The binder, a nanobody, covered a surface made of a helix, nearby strands and loops, and the C-terminal tail of its target, UPF0102 protein ENI65_10930 from unclassified Gammaproteobacteria. All structures and binding outcomes here came from computation, not measurement.

Target sequence: MDKSEIGQQAEKRACQFLQQKGFMLRQCNYRCKQGEIDLVMQDADVLVFVEVRYRKSEYFGSGAETIDSRKQKKLILSANHYLSTQAKHDHACRFDVVSLSGPLQSCTIDWIPDAFD

Starting nanobody: QVQLVESGGGLVQAGGSLRLSCAASRRILRIYGAAWFRQAPGKEREFVAKISSAGTRTTYGDSVKGRFTISRDNAEYLVYLQMDSLKPEDTAVYYCAAGPFGPGGTRPDGVSYWGQGTQVTVSS

Co-folded model of the target and the binder:
Amino acid sequence: MDKSEIGQQAEKRACQFLQQKGFMLRQCNYRCKQGEIDLVMQDADVLVFVEVRYRKSEYFGSGAETIDSRKQKKLILSANHYLSTQAKHDHACRFDVVSLSGPLQSCTIDWIPDAFD
Amino acid sequence: QVQLVESGGGLVQAGGSLRLSCAASRRILRIYGAAWFRQAPGKEREFVAKISSAGTRTTYGDSVKGRFTISRDNAEYLVYLQMDSLKPEDTAVYYCAAGPFGPGGTRPDGVSYWGQGTQVTVSS
Repeated sequence: MDKSEIGQQAEKRACQFLQQKGFMLRQCNYRCKQGEIDLVMQDADVLVFVEVRYRKSEYFGSGAETIDSRKQKKLILSANHYLSTQAKHDHACRFDVVSLSGPLQSCTIDWIPDAFD
Repeated sequence: QVQLVESGGGLVQAGGSLRLSCAASRRILRIYGAAWFRQAPGKEREFVAKISSAGTRTTYGDSVKGRFTISRDNAEYLVYLQMDSLKPEDTAVYYCAAGPFGPGGTRPDGVSYWGQGTQVTVSS
């Protein structure tokens, strides 16, 4: 399975997980010149930008949930671009991380709401 | 450009309390984390507290943990620092800051947006 297929399956699993939590999907794979947002979801009146992470192994522990500062900056800039071009609401926003580990069909999902600071 | 404006500083006796406020020009608090730093004369700017963009995760510097509380009101684009049990060593200019901070980001060189600062003086 190539890298693109793995990423798409991980994103699909993350989206389904969040939809079971009552989230609505607004857009996937949003792209702008600053970067990309894996999933744009809505949890009630909160706009949620989701970074999906996949690890085949769980040996990285807490490091699997960590997004370095450079990646966070790109995601925040991309989200700001989304808001400036797509936003029609004055809703609160947040970033969530969904970390999947292990085999894709039986992966462990670790959902970290409000993961960015 | 985003502007951050602190208020609520002043003179207080040791053991007293102050509440600092930081007002943002709308959009900065919409998707950013927020923080407070402080700087005493002749010292480097020191991390005090930070809060995630939705307000559910907080981090405190060791010297203020248990005495200070950071909070935010995203509907009004406000960030607060409640300072209790104040000590003379808390005397400093307090700065509001906004992200992105990154993982473990408590150093001032990673801050994107600064306020102008508000003076807090704690007398013995």

Numbering is sequential along each chain and follows no antibody scheme. Each variant was made from the baseline, the best design up to that point.

## Variant 1: P100S and F101L

In the binder's CDR3, P100 rested on target helix residues K73 and I76, while F101 lay against target D117 and hydrogen-bonded to it backbone to backbone. Changing both ranked lower. No reliable pose emerged, so contacts could not explain the loss or assign it to either change.

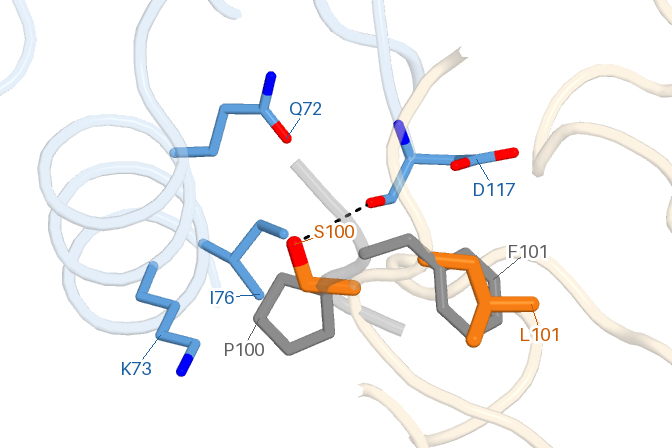
P100S and F101L with target Q72, K73, I76 and D117; old side chains are gray, new ones orange and target residues blue. Throughout, dashed lines are the polar contacts of just the one model drawn; the text counts only contacts that most of the models share.

## Variant 2: F101Y

This change added a hydroxyl to the ring beside target D117. It was predicted to weaken binding. The binder could not be placed with confidence; the site may lack room or a partner for the hydroxyl.

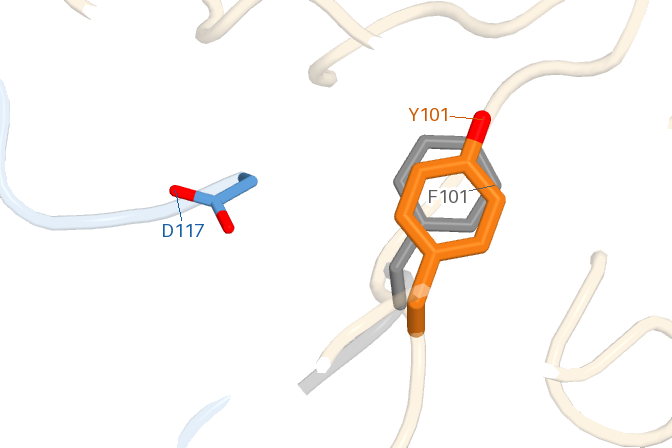
F101Y laid onto the earlier design's pose, with target D117.

## Variant 3: G33A and S53T

G33 in CDR1 only grazed target D117, and S53 in CDR2 hydrogen-bonded to target D114. Predicted affinity was much higher, and both changes entered the baseline.

A33 now pressed against D117, while the T53 backbone bonded to D114 and to the backbone of target F116. Binder R30 gained a bond to the target's H91 backbone, and binder P103 left target D68. The added methyl groups may have tightened the fit along the tail, though their effects were not separated here.

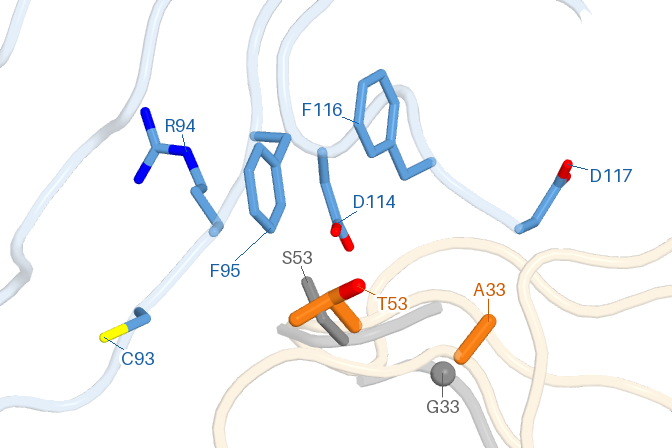
G33A and S53T with target R94, F95, D114, F116 and D117.

## Variant 4: I31V and S112D

I31 in CDR1 touched target I76, N80, C93 and F95, a mostly hydrophobic patch, while S112 in CDR3 hardly reached target K73. The pair ranked higher and was kept.

V31 retained I76 and F95, and D112 lay against K73 in a salt bridge. Binder R30 lost its bond to the target's H89 backbone. The charge pairing was a plausible source of the gain, but valine may also have contributed.

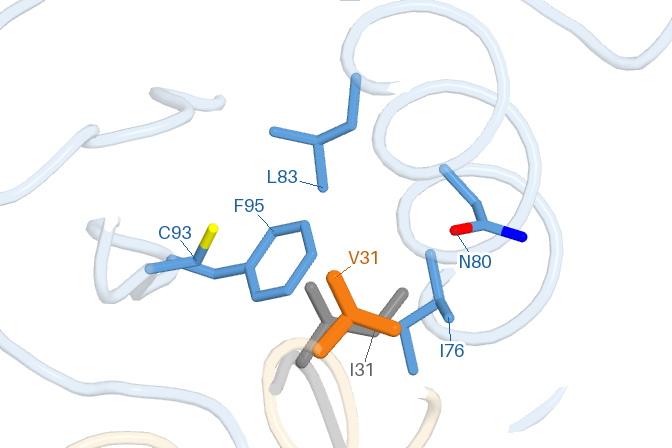
I31V with target I76, N80, L83, C93 and F95.

## Variant 5: R107S

R107 in CDR3 had no lasting contact with the target. Serine was predicted to strengthen binding and was carried forward. It made no consistent contact either, leaving the gain unexplained; an indirect effect of charge or loop shape was possible.

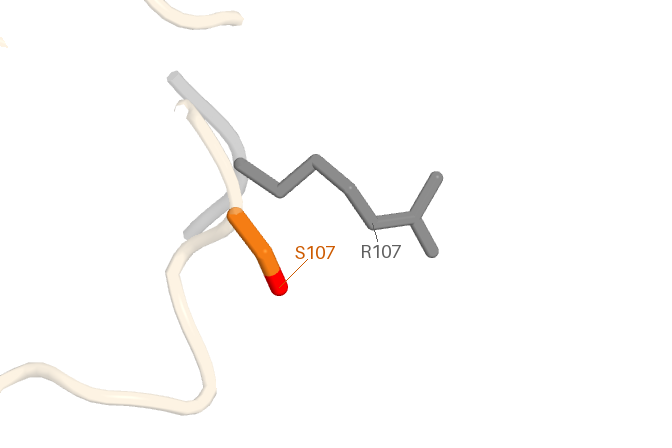
R107S, with no target residue near enough to draw.

## Variant 6: S52G and G55A

Both CDR2 residues hydrogen-bonded to target D114, G55 through its backbone. The variant ranked far lower and gave no dependable pose. Removing the serine hydroxyl or restricting the glycine backbone could have disrupted the turn around D114.

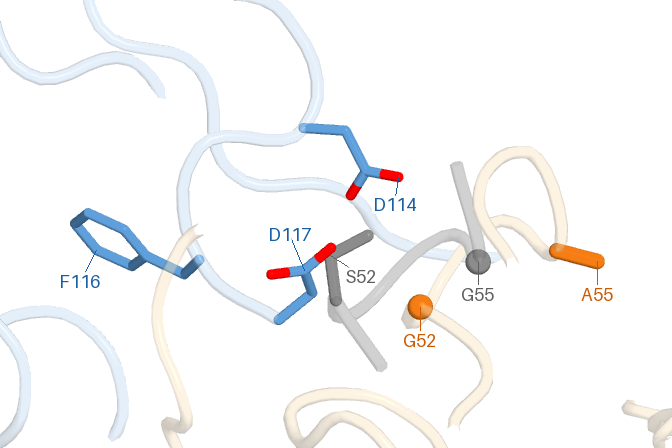
S52G and G55A with target D114, F116 and D117.

## Variant 7: S52L

Leucine replaced the serine that bonded to target D114. This was expected to hurt binding badly, and the binder's placement became uncertain. A bulky side chain unable to hydrogen-bond probably suited this acidic site poorly.

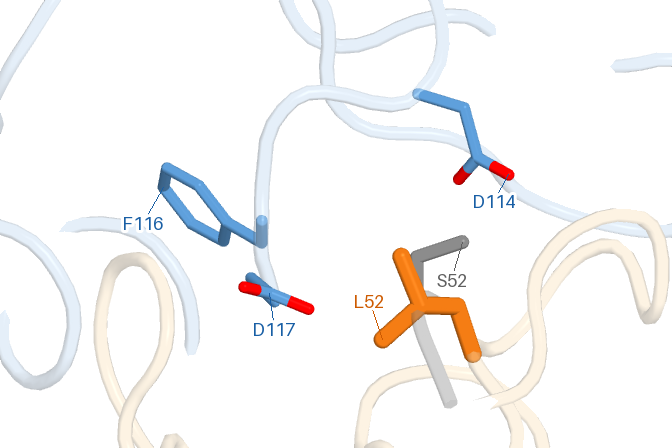
S52L with target D114, F116 and D117.

## Variant 8: A33I

The alanine resting on target D117 became a larger, branched residue. Predicted affinity fell.

I33 reached target F116 as well as D117, and binder R57 and P100 picked up contacts. However, binder K50 traded its D117 salt bridge for a bond to that residue's backbone, and binder T53 lost its backbone bonds to target D114 and F116. The added bulk seemed to displace more valuable polar interactions.

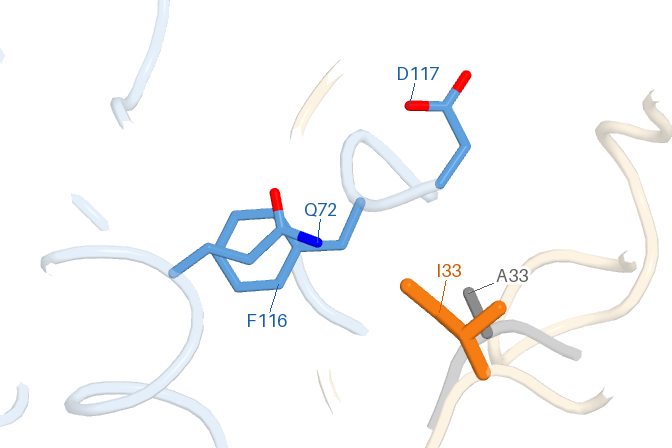
A33I with target Q72, F116 and D117.

## Variant 9: T53H

In the baseline, T53 leaned on target strand residues R94 and F95, with backbone bonds to target D114 and F116. Histidine ranked far lower.

H53 kept F95 and the F116 bond, and both touched and hydrogen-bonded to target C93, but gave up R94 and D114. Binder V31 lost its contact with C93, suggesting that the ring crowded its neighbor.

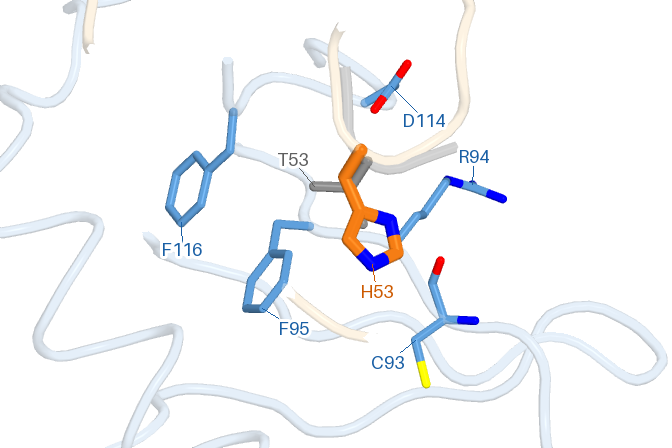
T53H with target C93, R94, F95, D114 and F116.

## Variant 10: V31I and T53S

These changes restored the starting residues where V31 touched target I76, C93 and F95, and T53 spanned the target's strand and tail. Together they were predicted to weaken binding greatly.

I31 reached target N80 in place of F95, while S53 only skimmed its former partners. A looser CDR2 was a likely cause, although the pair could not establish that.

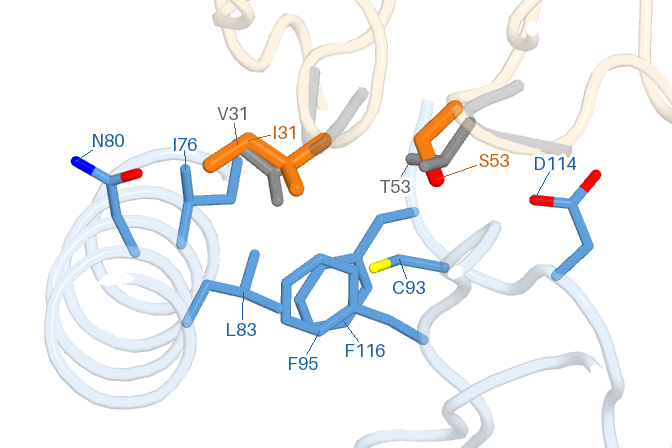
V31I and T53S with target I76, N80, C93, F95, D114 and F116.

## Variant 11: Y32L and S52T

Y32 in CDR1 sat against target I76, and S52 bonded to target D114. Predicted affinity dropped sharply.

L32 still touched I76, and T52 kept the bond while adding contact with target F116 and D117. Binder D112 no longer packed against target K73. These modest shifts did not explain so large a loss or show which change caused it.

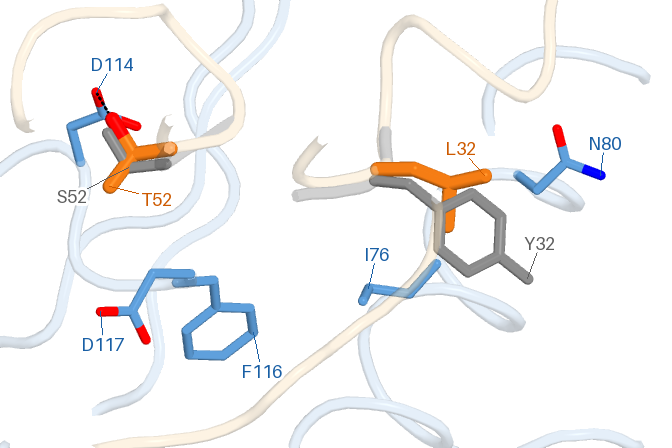
Y32L and S52T with target I76, N80, D114, F116 and D117.

## Variant 12: T53S

This time the only change was removal of the methyl from T53, which lay on target R94 and F95. The variant ranked far below the baseline.

S53 held the backbone pairing with target F116 but lost the strand contacts and the bond to target D114. The methyl probably helped seat CDR2, and its absence could have been enough to account for variant 10.

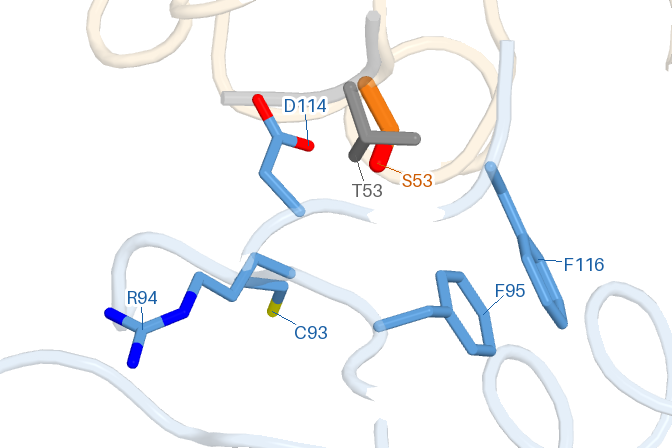
T53S with target C93, R94, F95, D114 and F116.

## Variant 13: P100A

P100 lay along the target helix, touching S69, Q72, K73 and I76. Alanine was expected to help binding, and it joined the baseline.

A100 stayed against Q72 and K73 and formed a backbone hydrogen bond to S69. The backbones of binder D109 and G110 also gained bonds to K73. Removing the proline ring frees an amide NH and relaxes the chain, which may have let CDR3 settle against the helix.

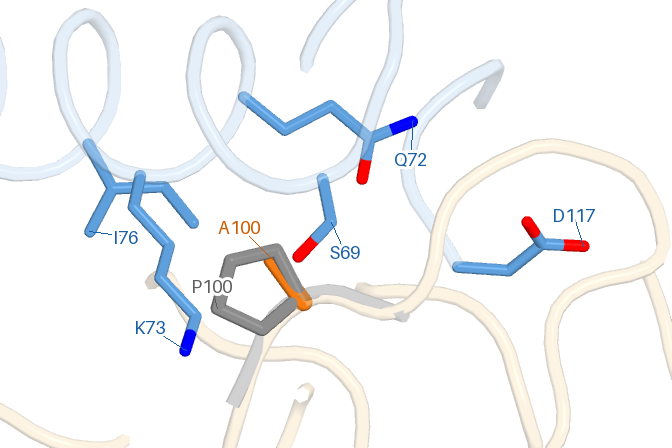
P100A with target S69, Q72, K73, I76 and D117.

## Variant 14: Y32F

The ring touching target I76 lost its hydroxyl. This ranked lower.

F32 kept that contact, but bonds from binder R30 to target H91 and from binder D109 and G110 to target K73 disappeared. The hydroxyl may have supported the surrounding loops indirectly; leucine in variant 11 also lacked it.

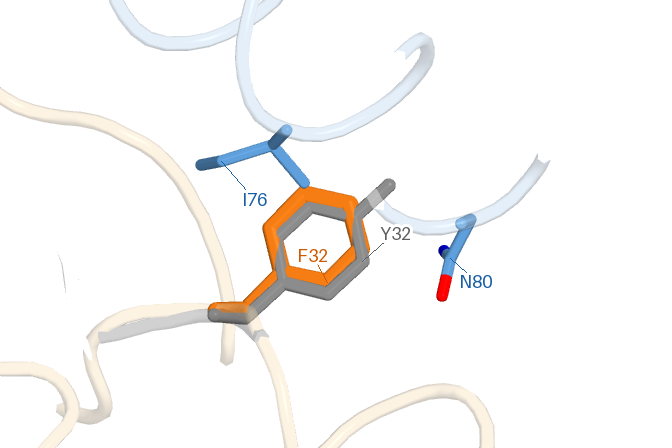
Y32F with target I76 and N80.

## Variant 15: A100Y

A100 bonded to target S69 and touched target Q72 and K73. With tyrosine, predicted affinity was much lower.

Y100 contacted target S69, Q72, F116 and D117 and hydrogen-bonded to Q72, but lost the S69 bond. Target K73 lost its packing with binder residues 100 and 112 and its bond from binder D109. The large ring probably pushed CDR3 off that lysine.

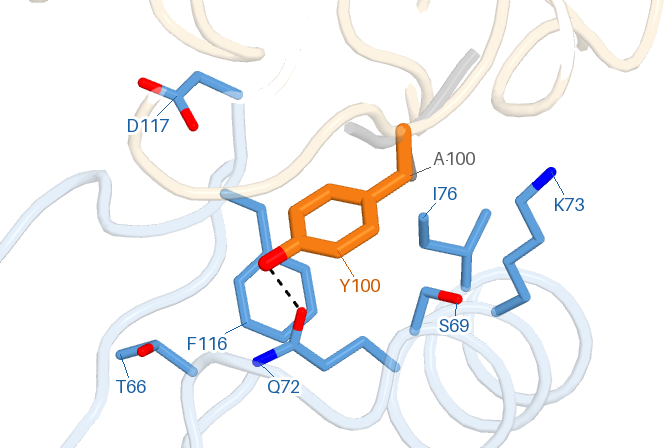
A100Y with target S69, Q72, K73, F116 and D117.

## Variant 16: D109N

This change neutralized a CDR3 residue whose backbone bonded to target K73. The ranking was essentially unchanged, and the baseline kept D109. Asparagine made the same bond, suggesting that side-chain charge mattered little here.

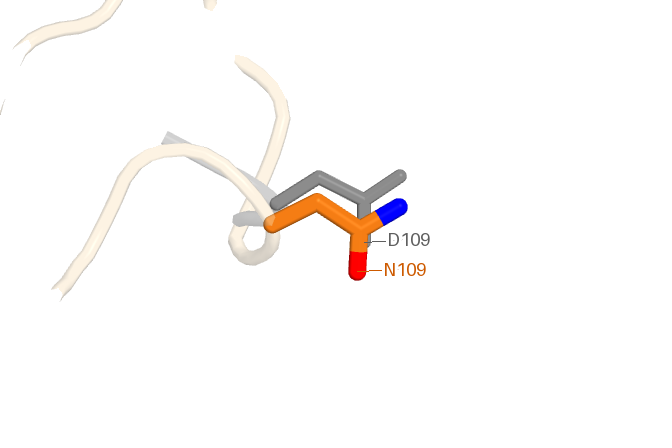
D109N, with no target residue near enough to draw.

## Variant 17: F101L and G110Q

F101 lay against target D117 with their backbones paired, and the G110 backbone bonded to target K73. The combination was predicted to weaken binding substantially.

L101 preserved the D117 contacts, whereas Q110 merely brushed target S69, and neither it nor binder D109 bonded to K73. The loop may have needed glycine's flexibility, but F101L, also present in variant 1, could not be excluded as a cause.

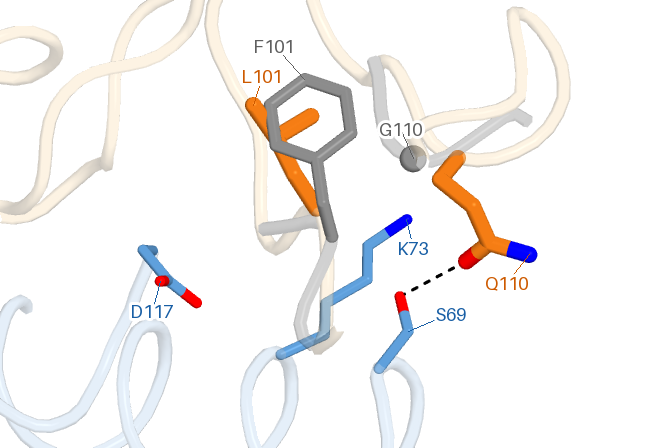
F101L and G110Q with target S69, K73 and D117.

## Final design

Variant 13 was the best overall and ranked far above the start. It carried I31V, G33A, S53T, P100A, R107S and S112D.

Final sequence: QVQLVESGGGLVQAGGSLRLSCAASRRILRVYAAAWFRQAPGKEREFVAKISTAGTRTTYGDSVKGRFTISRDNAEYLVYLQMDSLKPEDTAVYYCAAGAFGPGGTSPDGVDYWGQGTQVTVSS

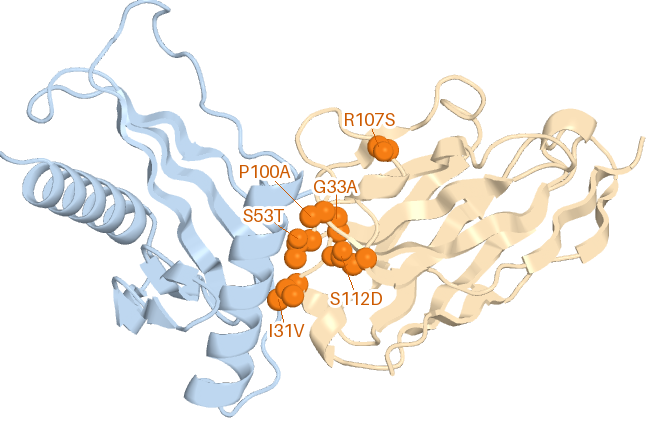
The whole final complex, with the target pale blue, the binder pale orange and side chains that differ from the start as orange spheres.

## What the target wants

Along the target's acidic tail, the predictions favored compact residues and backbone hydrogen bonds. Binder S52 through T56 surrounded target D114, with threonine preferred over serine or histidine at 53, where the backbone paired with target F116. Target D117 was held by the binder's positively charged K50, its small A33, and the backbones of F101 and G102.

On the hydrophobic patch, the favored design placed binder V31 against target I76, C93 and F95, with tyrosine preferred over phenylalanine at 32. Nearby, binder R30 formed a salt bridge with target D90. Along the helix, it used alanine at binder 100 and met target K73 with an acidic D112 and the backbones of D109 and G110. Away from the contacts, serine ranked above arginine at binder 107.

The predictions argued against bulk at binder positions 33, 52, 53 and 100, and against tyrosine at 101. Replacing G55 or G110 looked risky, though each was tested only in a pair. Larger side chains often reached more of the target yet ranked lower when existing backbone bonds or a salt bridge were lost.